Target, plasmid maintenance system killer from Bacillota (possibly one domain of the full protein): MEIGYDKPKLEKYFDNYTEMQKKIGPPLTKCVKLRINQLGAATTFQEYLDIGLGKPHDLSGVDHGCYGISLTANYRLVVYPDADDLSSESLSNCKKVFIKGVIDYHGSHRSVLIP

Starting binder, an 83-residue minibinder: MAKEIFNSFSKEEQKALKEAAKKGQKRIEKGDFDLEKAQKGTEEVFDFAREFKKGNKKKKAEMVAKYPEEFGSPDEFLAFLAN

Computed backbone of the complex, before any changes:
């Protein structure tokens, strides 16, 4: 599936893993690389959800319309589909996903690590 | 689909898959894995799932029966099946 970015400054990190590694460290960067590859291997967003790698789940609040994909216990790769809505029909035709960031969800706290 | 595949295994096999999935996920979180091998394992998971989706009842049963021989290595696939 095609990978896009919610904001242009995300490209600094996702096009240059050396910069990402400086920001979040080698183990977490390696997890991000794996999840990006898995998103790329899916043909549609619905296929990615059906396979379930990284236990993707829809988010609420400020991240409504997004999905969280596990990196570690509390860190998530947060993405949203290039689709009109989140219905199974729309997501079965969705061939592009946008990266919102790497976000730490810790209890009631939300901390953006990337960008 | 992941749930359908998982439910096709016996209860004992389901338990073993869950334990393997927990181990695999912990290794991923620590970065204790070969990224290239994990990426190849991802391809195998998608290929298996696509074939499983197309199969009739007989084909699905054959695929599940062969799983221990074909997927003993990919930690991510085992983690996926346990979800």
């Amino acid at each position: 599936m095609e990978i896009g970015y919610d904001k242009p400054k995300l490209e600094k990190y996702f096009d240059n893993y050396t910069e990402m590694q400086k920001k979040i460290g080698p183990p977490l960067t390696k997890c991000v690389k794996l999840r990006i590859n898995q998103l790329g291997a899916a043909t549609t967003f619905q296929e990615y959800l059906d396979i379930g790698l990284g236990k993707p789940h829809d988010l609420s609040g400020v991240d409504h319309g997004c999905y969280g994909i596990s990196l570690t216990a509390n860190y998530r790769l947060v993405v949203y589909p290039d689709a009109d809505d989140l219905s199974s029909e729309s997501l079965s035709n969705c061939k592009k996903v946008f990266i919102k960031g790497v976000i730490d969800y810790h209890g009631s706290h939300r901390s953006v690590l990337i960008p | 689909m992941a749930k359908e595949i998982f439910n096709s295994f016996s209860k004992e096999e389901q338990k073993a898959l869950k334990e393997a999935a927990k181990k695999g996920q912990k290794r991923i979180e620590k970065g204790d894995f070969d990224l290239e091998k994990a990426q190849k394992g991802t391809e195998e998971v998608f290929d298996f799932a696509r074939e499983f989706k197309k199969g009739n009842k007989k084909k699905k049963a054959e695929m599940v029966a062969k799983y221990p021989e074909e997927f003993g290595s990919p930690d991510e696939f085992l983690a996926f099946l346990a979800n």

Proteins of this family are best known as the toxin half of toxin-antitoxin pairs. The site on the target is mostly helical. One stretch runs from K30 to Q38 and mixes lysines and an arginine with the greasy side chain of L34. Beyond it lie A41 and A42, then E47 and I51 on a further helix, with L53, K55 and T72 in nearby loops.

The starting binder meets this surface mainly through its second and third helices and the loop between them. Binder I28, F33 and L35 gather around target L34. Binder F46 lies against target A41, A42, E47 and I51, and beside it binder R50 forms a salt bridge with target E47 and a hydrogen bond to the backbone of target A41. From the binder's C-terminal end, F80 reaches target I51 and L53, and N83 touches target K55.

All structures and binding outcomes here come from computation; nothing was measured in a laboratory. Each mutant is compared with the baseline, the best design so far, and replaces it only if it is predicted to bind better.

## Mutant 1: E76Q

Q: Binder E76, on the last helix, lies at the fringe of the interface, with only light contact to target L34, R35, Q38 and L53. The mutation E76Q removes its negative charge and keeps nearly the same size. Does predicted binding change?

A: Hardly. The mutant is about as good a predicted binder as the baseline, which stays in place. Q76 has no lasting contact with the target. The old contacts were light, so there was probably little to lose.

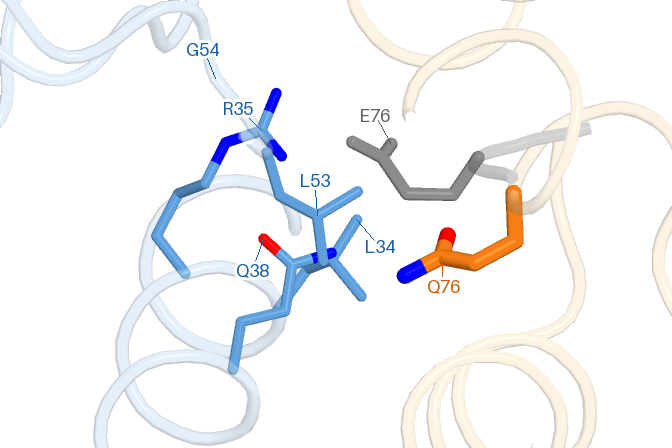
Close-up of E76Q, with the old side chain in gray, the new one in orange and target residues L34, R35, Q38, L53 and G54 in blue. Dashes in these pictures mark polar contacts in a single prediction; the text goes by what most predictions agree on, which may be fewer bonds.

## Mutant 2: K30R

Q: Binder K30 sits at the end of the second helix and just reaches target P27. The mutation K30R swaps one positively charged side chain for another. What does that do?

A: Predicted binding is roughly level with the baseline, which is kept. R30 makes the same slight contact with target P27, while binder A49 newly touches target I51. With charge preserved and so little contact at stake, a small effect is unsurprising.

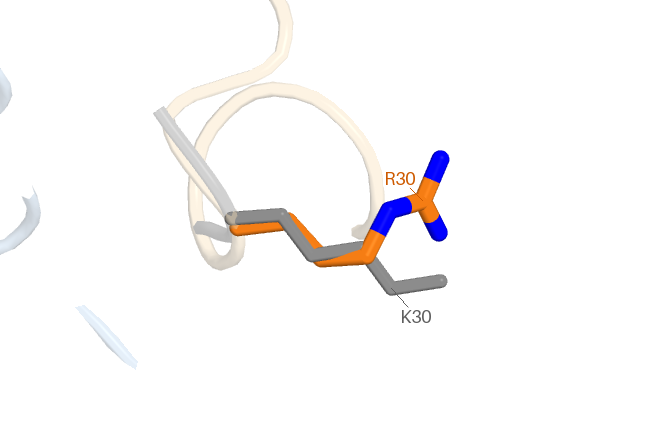
Close-up of K30R, where no target residue is close enough to be drawn.

## Mutant 3: F46R

Q: Binder F46, on the third helix, lies against target A41, A42, E47 and I51. The mutation F46R puts a long, positively charged side chain there. Can target E47 make up for the lost aromatic ring?

A: Not according to the prediction: this is a far poorer predicted binder, and the baseline stands. The model no longer places the binder with confidence, so there are no new contacts to read. A likely reason is that a charged side chain suits the nonpolar surface of A41, A42 and I51 badly.

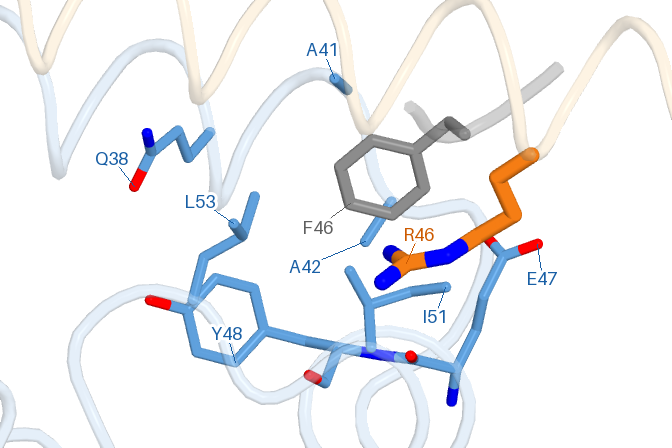
Close-up of F46R, laid onto the earlier design's pose, with target residues Q38, A41, A42, E47, Y48, I51 and L53.

## Mutant 4: Q25K

Q: Binder Q25, on the second helix, grazes target R35. The mutation Q25K adds a positive charge at that spot. How does the mutant compare?

A: It is neither clearly better nor clearly poorer as a predicted binder, and the baseline is unchanged. K25 loses the light touch on target R35, perhaps because like charges repel. Elsewhere, binder R50 gains a hydrogen bond to target T43.

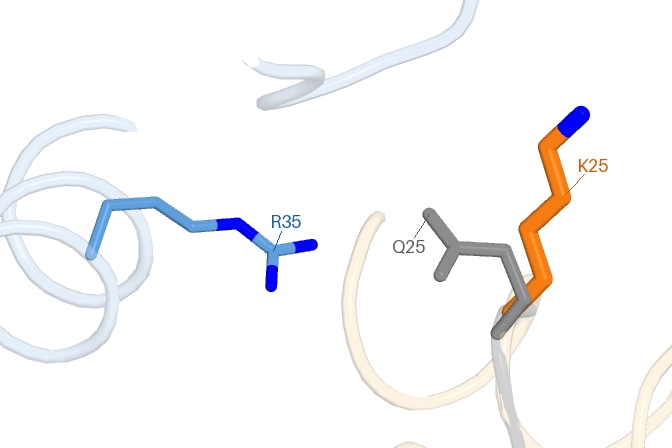
Close-up of Q25K, with target residue R35.

## Mutant 5: R50Y

Q: Binder R50, on the third helix, pairs with target E47 in a salt bridge, and its side chain also hydrogen-bonds to the backbone of target A41. The mutation R50Y offers an aromatic ring with a hydroxyl group instead. Is that a fair exchange?

A: The prediction says no, by a wide margin. R50Y is a far poorer predicted binder, its placement on the target is uncertain, and the baseline remains. Tyrosine is normally uncharged, so it cannot replace the salt bridge to target E47, which probably accounts for much of the loss.

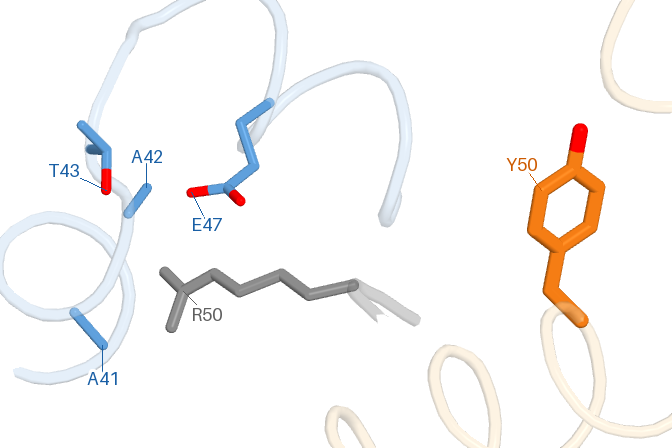
Close-up of R50Y, laid onto the earlier design's pose, with target residues A41, A42, T43 and E47.

## Mutant 6: Q39K

Q: Binder Q39, on the third helix, rests against target N37. The mutation Q39K gives a longer side chain with a positive charge, in a region where the target already has several lysines. Does the mutant gain or lose?

A: It gains: Q39K is a better predicted binder and becomes the new baseline. K39 still rests against target N37, while binder F80 loses its contact with target I51. These contacts do not explain the improvement.

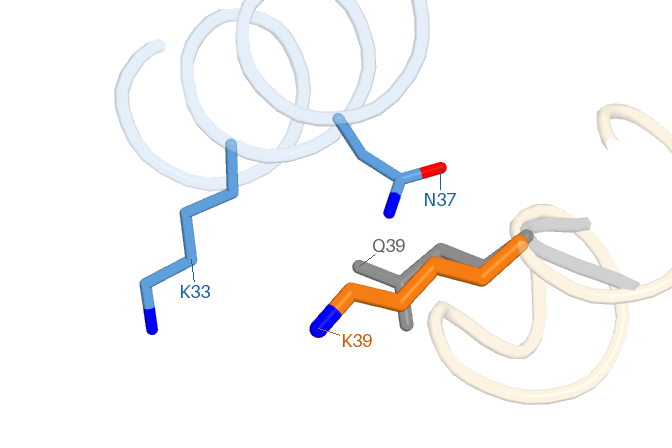
Close-up of Q39K, with target residues K33 and N37.

## Mutant 7: G72A

Q: Binder G72 is in a loop and has no lasting contact with the target. The mutation G72A adds a single methyl group. Can so small a change away from the interface matter?

A: In the model it does. The mutant is a better predicted binder and takes over as the baseline. A72 does not touch the target either, but contacts shift elsewhere. Binder T42 gains a hydrogen bond to target Q38, and F80 regains target I51. In exchange, binder A2 loses its contacts with target D50 and I51, and binder E29 loses a hydrogen bond to the backbone of target A73. With gains and losses this mixed, the cause stays open.

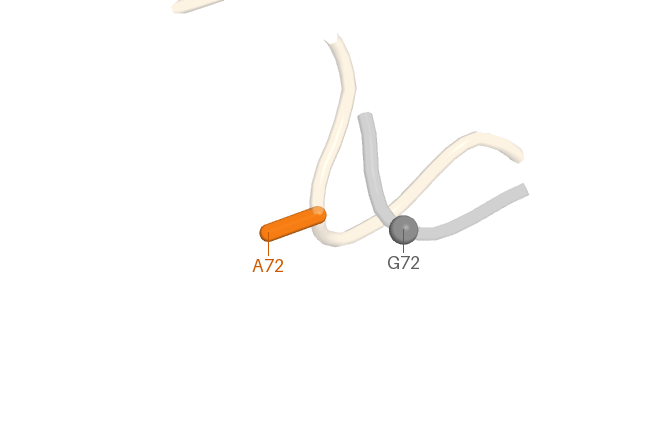
Close-up of G72A, where no target residue is close enough to be drawn.

## Mutant 8: G31Y

Q: Binder G31, in the loop after the second helix, hydrogen-bonds to target K30 through its backbone. The mutation G31Y keeps that backbone and adds a large aromatic side chain. What follows?

A: A far poorer predicted binder, so the baseline holds. Yet the contacts look richer: the backbone bond to target K30 survives, Y31 reaches target P27, L28, C31 and T72, and binder F33 now touches target C31. The contact list therefore does not explain the drop. One possibility is that this tight loop has no room for such a bulky side chain.

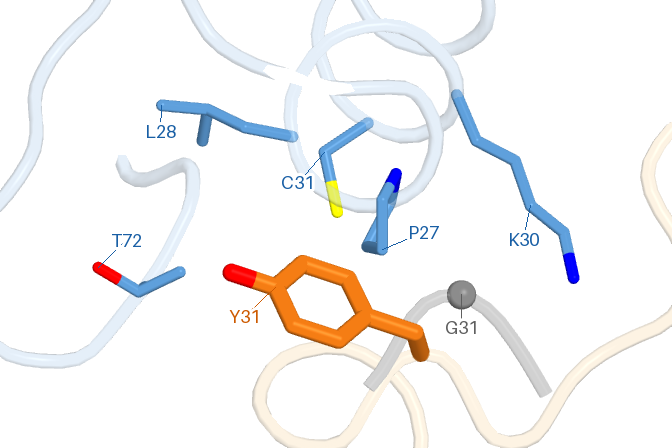
Close-up of G31Y, with target residues P27, L28, K30, C31 and T72.

## Mutant 9: E19K and G24Y

Q: Two mutations arrive together on the second helix. E19K reverses a charge, and G24Y replaces the smallest residue with a large aromatic one. Neither E19 nor G24 has lasting contact with the target. What does the pair do?

A: Together they give a better predicted binder, which becomes the baseline. Neither K19 nor Y24 touches the target, so the contacts offer no explanation. Because the two were never tried apart, the gain cannot be assigned to either one.

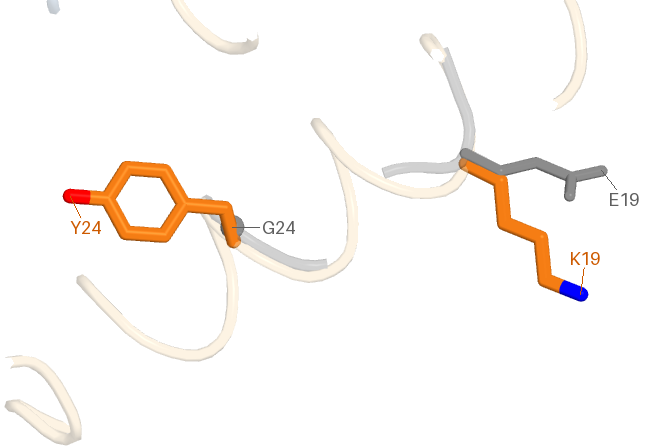
Close-up of E19K and G24Y, where no target residue is close enough to be drawn.

## Mutant 10: F46N

Q: Binder F46 comes up again, still set against target A41, A42, E47 and I51. The mutation F46N brings in a smaller side chain that is polar but uncharged. Does avoiding a charge make the swap acceptable?

A: No, the mutant is a far poorer predicted binder, and the baseline stays. Once more the model finds no placement it trusts. Asparagine is polar and has no ring, so it probably cannot replace the nonpolar contact that phenylalanine provides.

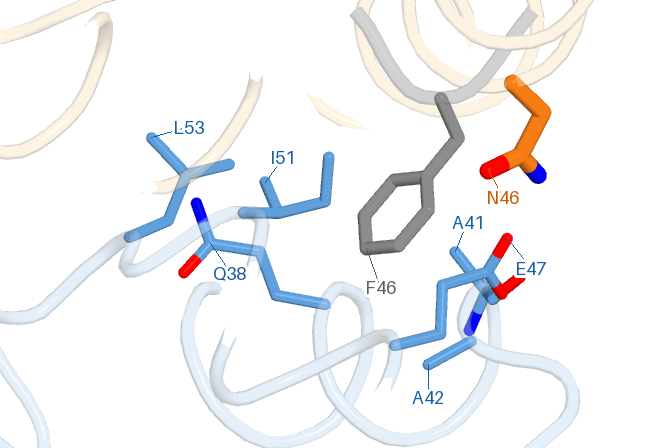
Close-up of F46N, laid onto the earlier design's pose, with target residues Q38, A41, A42, E47, I51 and L53.

## Mutant 11: D47N

Q: Next to F46 on the third helix, binder D47 has no lasting contact with the target. The mutation D47N removes its negative charge at almost constant size. Is the charge needed?

A: Apparently not, as predicted binding stays about the same and the baseline carries on. N47 also leaves the target untouched. Binder R50 loses its hydrogen bond to target T43, with no clear cost.

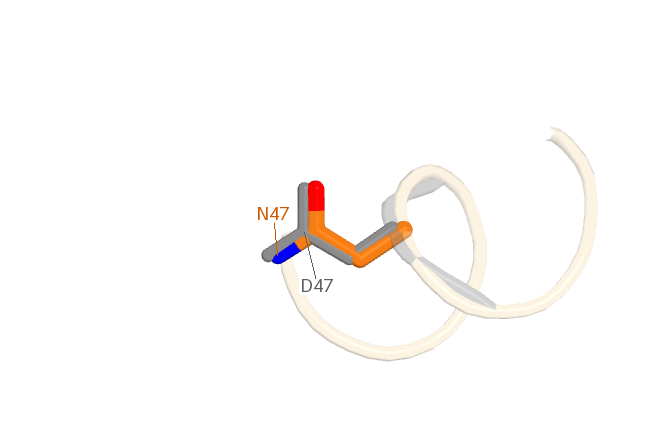
Close-up of D47N, where no target residue is close enough to be drawn.

## Mutant 12: A38W

Q: Binder A38, on the third helix, lightly touches target L34. The mutation A38W puts the largest natural side chain in place of one of the smallest. Does the extra nonpolar surface help against a leucine?

A: The model predicts the opposite: a far poorer predicted binder with no reliable placement. The baseline is retained. The likely problem is size, since the helix already runs close to the target here.

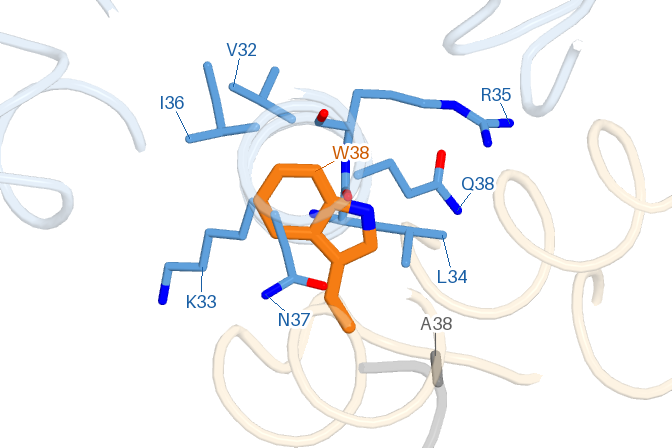
Close-up of A38W, laid onto the earlier design's pose, with target residues V32, K33, L34, R35, I36, N37 and Q38.

## Mutant 13: F46L

Q: At binder F46, facing target A41, A42, E47 and I51, the mutation F46L keeps a nonpolar side chain but gives up the aromatic ring. Is being greasy enough?

A: Not quite. F46L is a poorer predicted binder, though the drop is smaller than with arginine or asparagine, and the baseline stays. L46 keeps all four target contacts, and binder V45 adds one to I51, while binder N83 loses a hydrogen bond to the backbone of I51. Leucine is smaller and lacks the ring, so it probably fills the space less well.

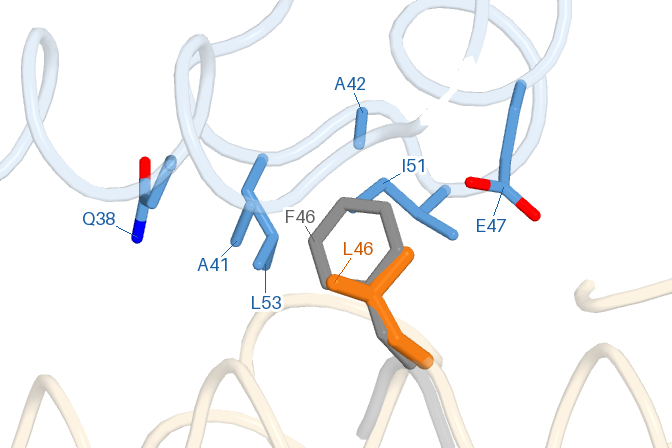
Close-up of F46L, with target residues Q38, A41, A42, E47, I51 and L53.

## Mutant 14: K30S

Q: Binder K30 still has only its faint contact with target P27. The mutation K30S removes both the length and the charge. Does this position need either?

A: It seems to need neither, because the mutant is on a par with the baseline in predicted binding. The baseline is kept. S30 makes the same faint contact with target P27, in line with a position at the edge that carries little of the binding.

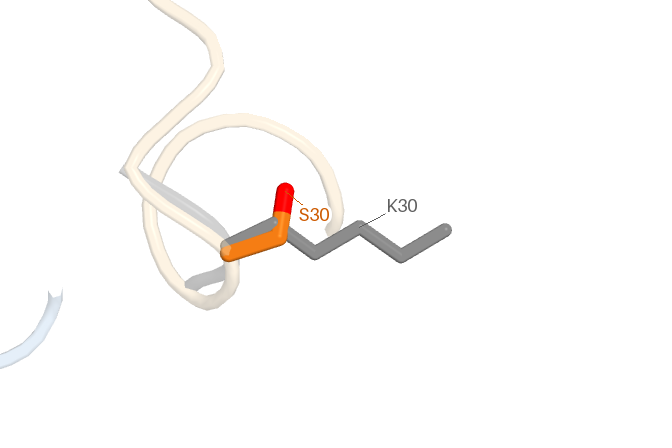
Close-up of K30S, where no target residue is close enough to be drawn.

## Mutant 15: A21G

Q: Binder A21 lies on the second helix without lasting contact with the target. The mutation A21G removes its methyl group, and glycine generally makes a helix more flexible. What is the result?

A: A better predicted binder, which becomes the baseline. G21 does not touch the target, and some contacts even disappear: binder R50 loses its hydrogen bond to target T43, and binder N83 loses its contacts with target I51 and G52. The contacts leave this gain unexplained.

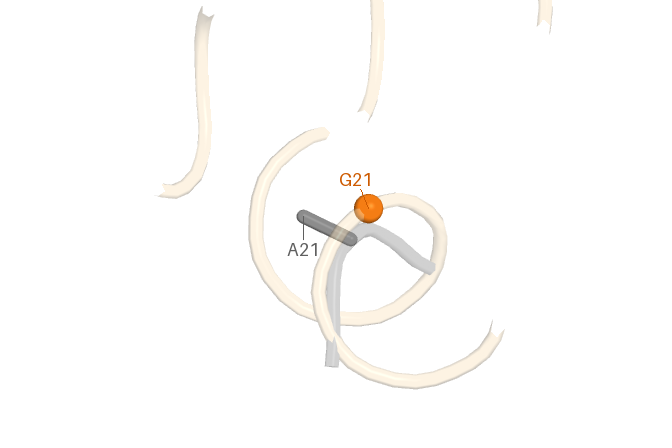
Close-up of A21G, where no target residue is close enough to be drawn.

## Mutant 16: F33Y and R50Y

Q: Two mutations are made at once. Binder F33, in the loop before the third helix, lies against target K30 and L34 and hydrogen-bonds to K30 through its backbone; F33Y adds a hydroxyl group to its ring. Binder R50 holds target E47 and the backbone of A41, and R50Y removes its charge. How does the pair fare?

A: It is a far poorer predicted binder without a dependable placement, and the baseline stays. R50Y alone had a similarly large cost in an earlier baseline, so losing the salt bridge probably suffices. The effect of F33Y cannot be judged from this pair.

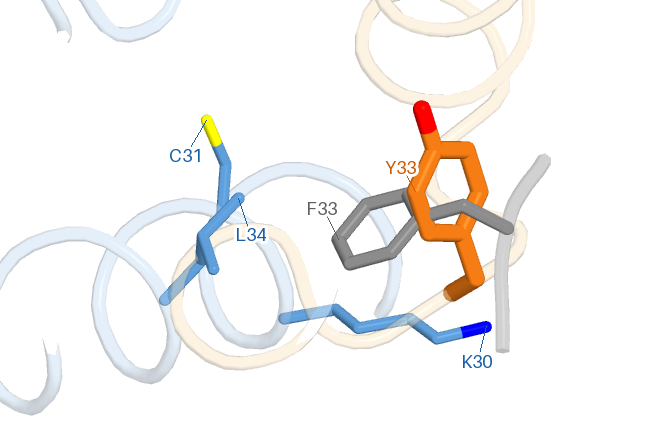
Close-up of F33Y, laid onto the earlier design's pose, with target residues K30, C31 and L34.

## Mutant 17: A38L

Q: Binder A38 now rests against target L34. The mutation A38L enlarges the side chain far less than tryptophan does and keeps it nonpolar. Is there room for it?

A: Probably not: A38L is a far poorer predicted binder, and the baseline is unchanged. L38 still meets target L34, and binder F80 gains target L53, while binder N83 loses a hydrogen bond to the backbone of G52. Those changes alone hardly explain so large a drop, but limited space would fit both the leucine and the tryptophan results.

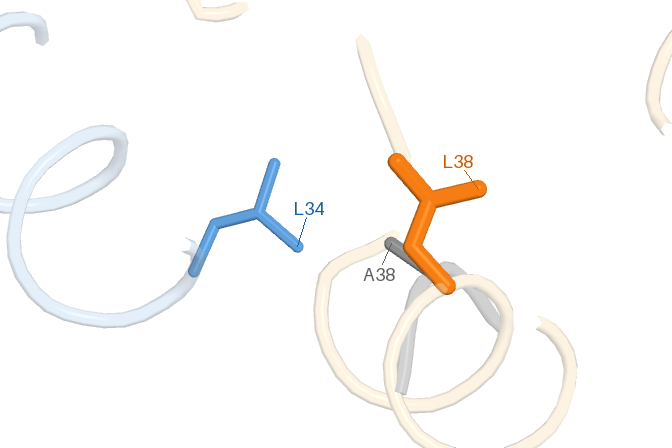
Close-up of A38L, with target residue L34.

## The best design

The overall best is the A21G mutant, which also carries Q39K, G72A, E19K and G24Y. It is a far better predicted binder than the starting design, and its modelled interface is confident.

Final binder: MAKEIFNSFSKEEQKALKKAGKKYQKRIEKGDFDLEKAKKGTEEVFDFAREFKKGNKKKKAEMVAKYPEEFASPDEFLAFLAN

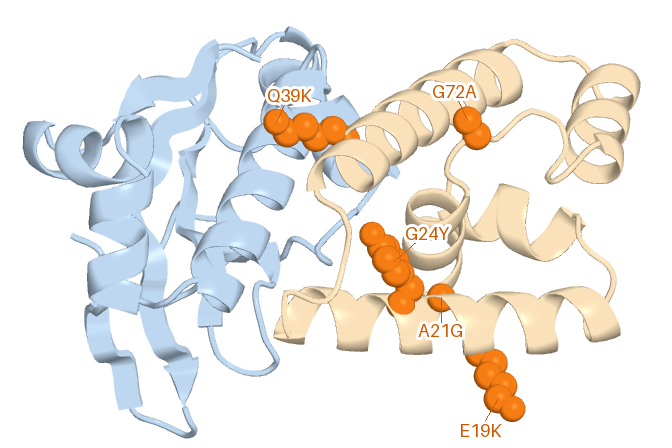
The whole final complex, with the target in pale blue, the binder in pale orange and the side chains that differ from the start as orange spheres.

## What this target wants from a binder

The predictions favor a large aromatic side chain at binder position 46, against target A41, A42, E47 and I51. Arginine and asparagine there cost a great deal, and leucine costs less but still falls short. At position 50 they favor arginine, whose positive charge pairs with target E47; tyrosine fails there both alone and alongside F33Y.

Around target L34, the final model keeps binder I28, F33 and L35 as nonpolar partners, though none of them was tested alone. Position 38, in the same area, is best left as a small alanine, since both larger nonpolar side chains do badly. Position 31 is best left as glycine: tyrosine there gains contacts and still loses predicted binding, a reminder that more contact is not always better.

Lysine is favored over glutamine at position 39, beside target N37, for reasons the contacts do not show. Positions 25, 30, 47 and 76 tolerate the changes tried, so they offer freedom but little gain.

The other improvements, G72A, A21G and the pair E19K with G24Y, all lie away from the target. They suggest that residues outside the interface deserve testing too, although their contacts do not say why they help, and the pair's gain cannot be divided. What the predictions warn against most clearly is polar or charged replacements for F46, loss of the charge at R50, and added bulk at positions 31 and 38.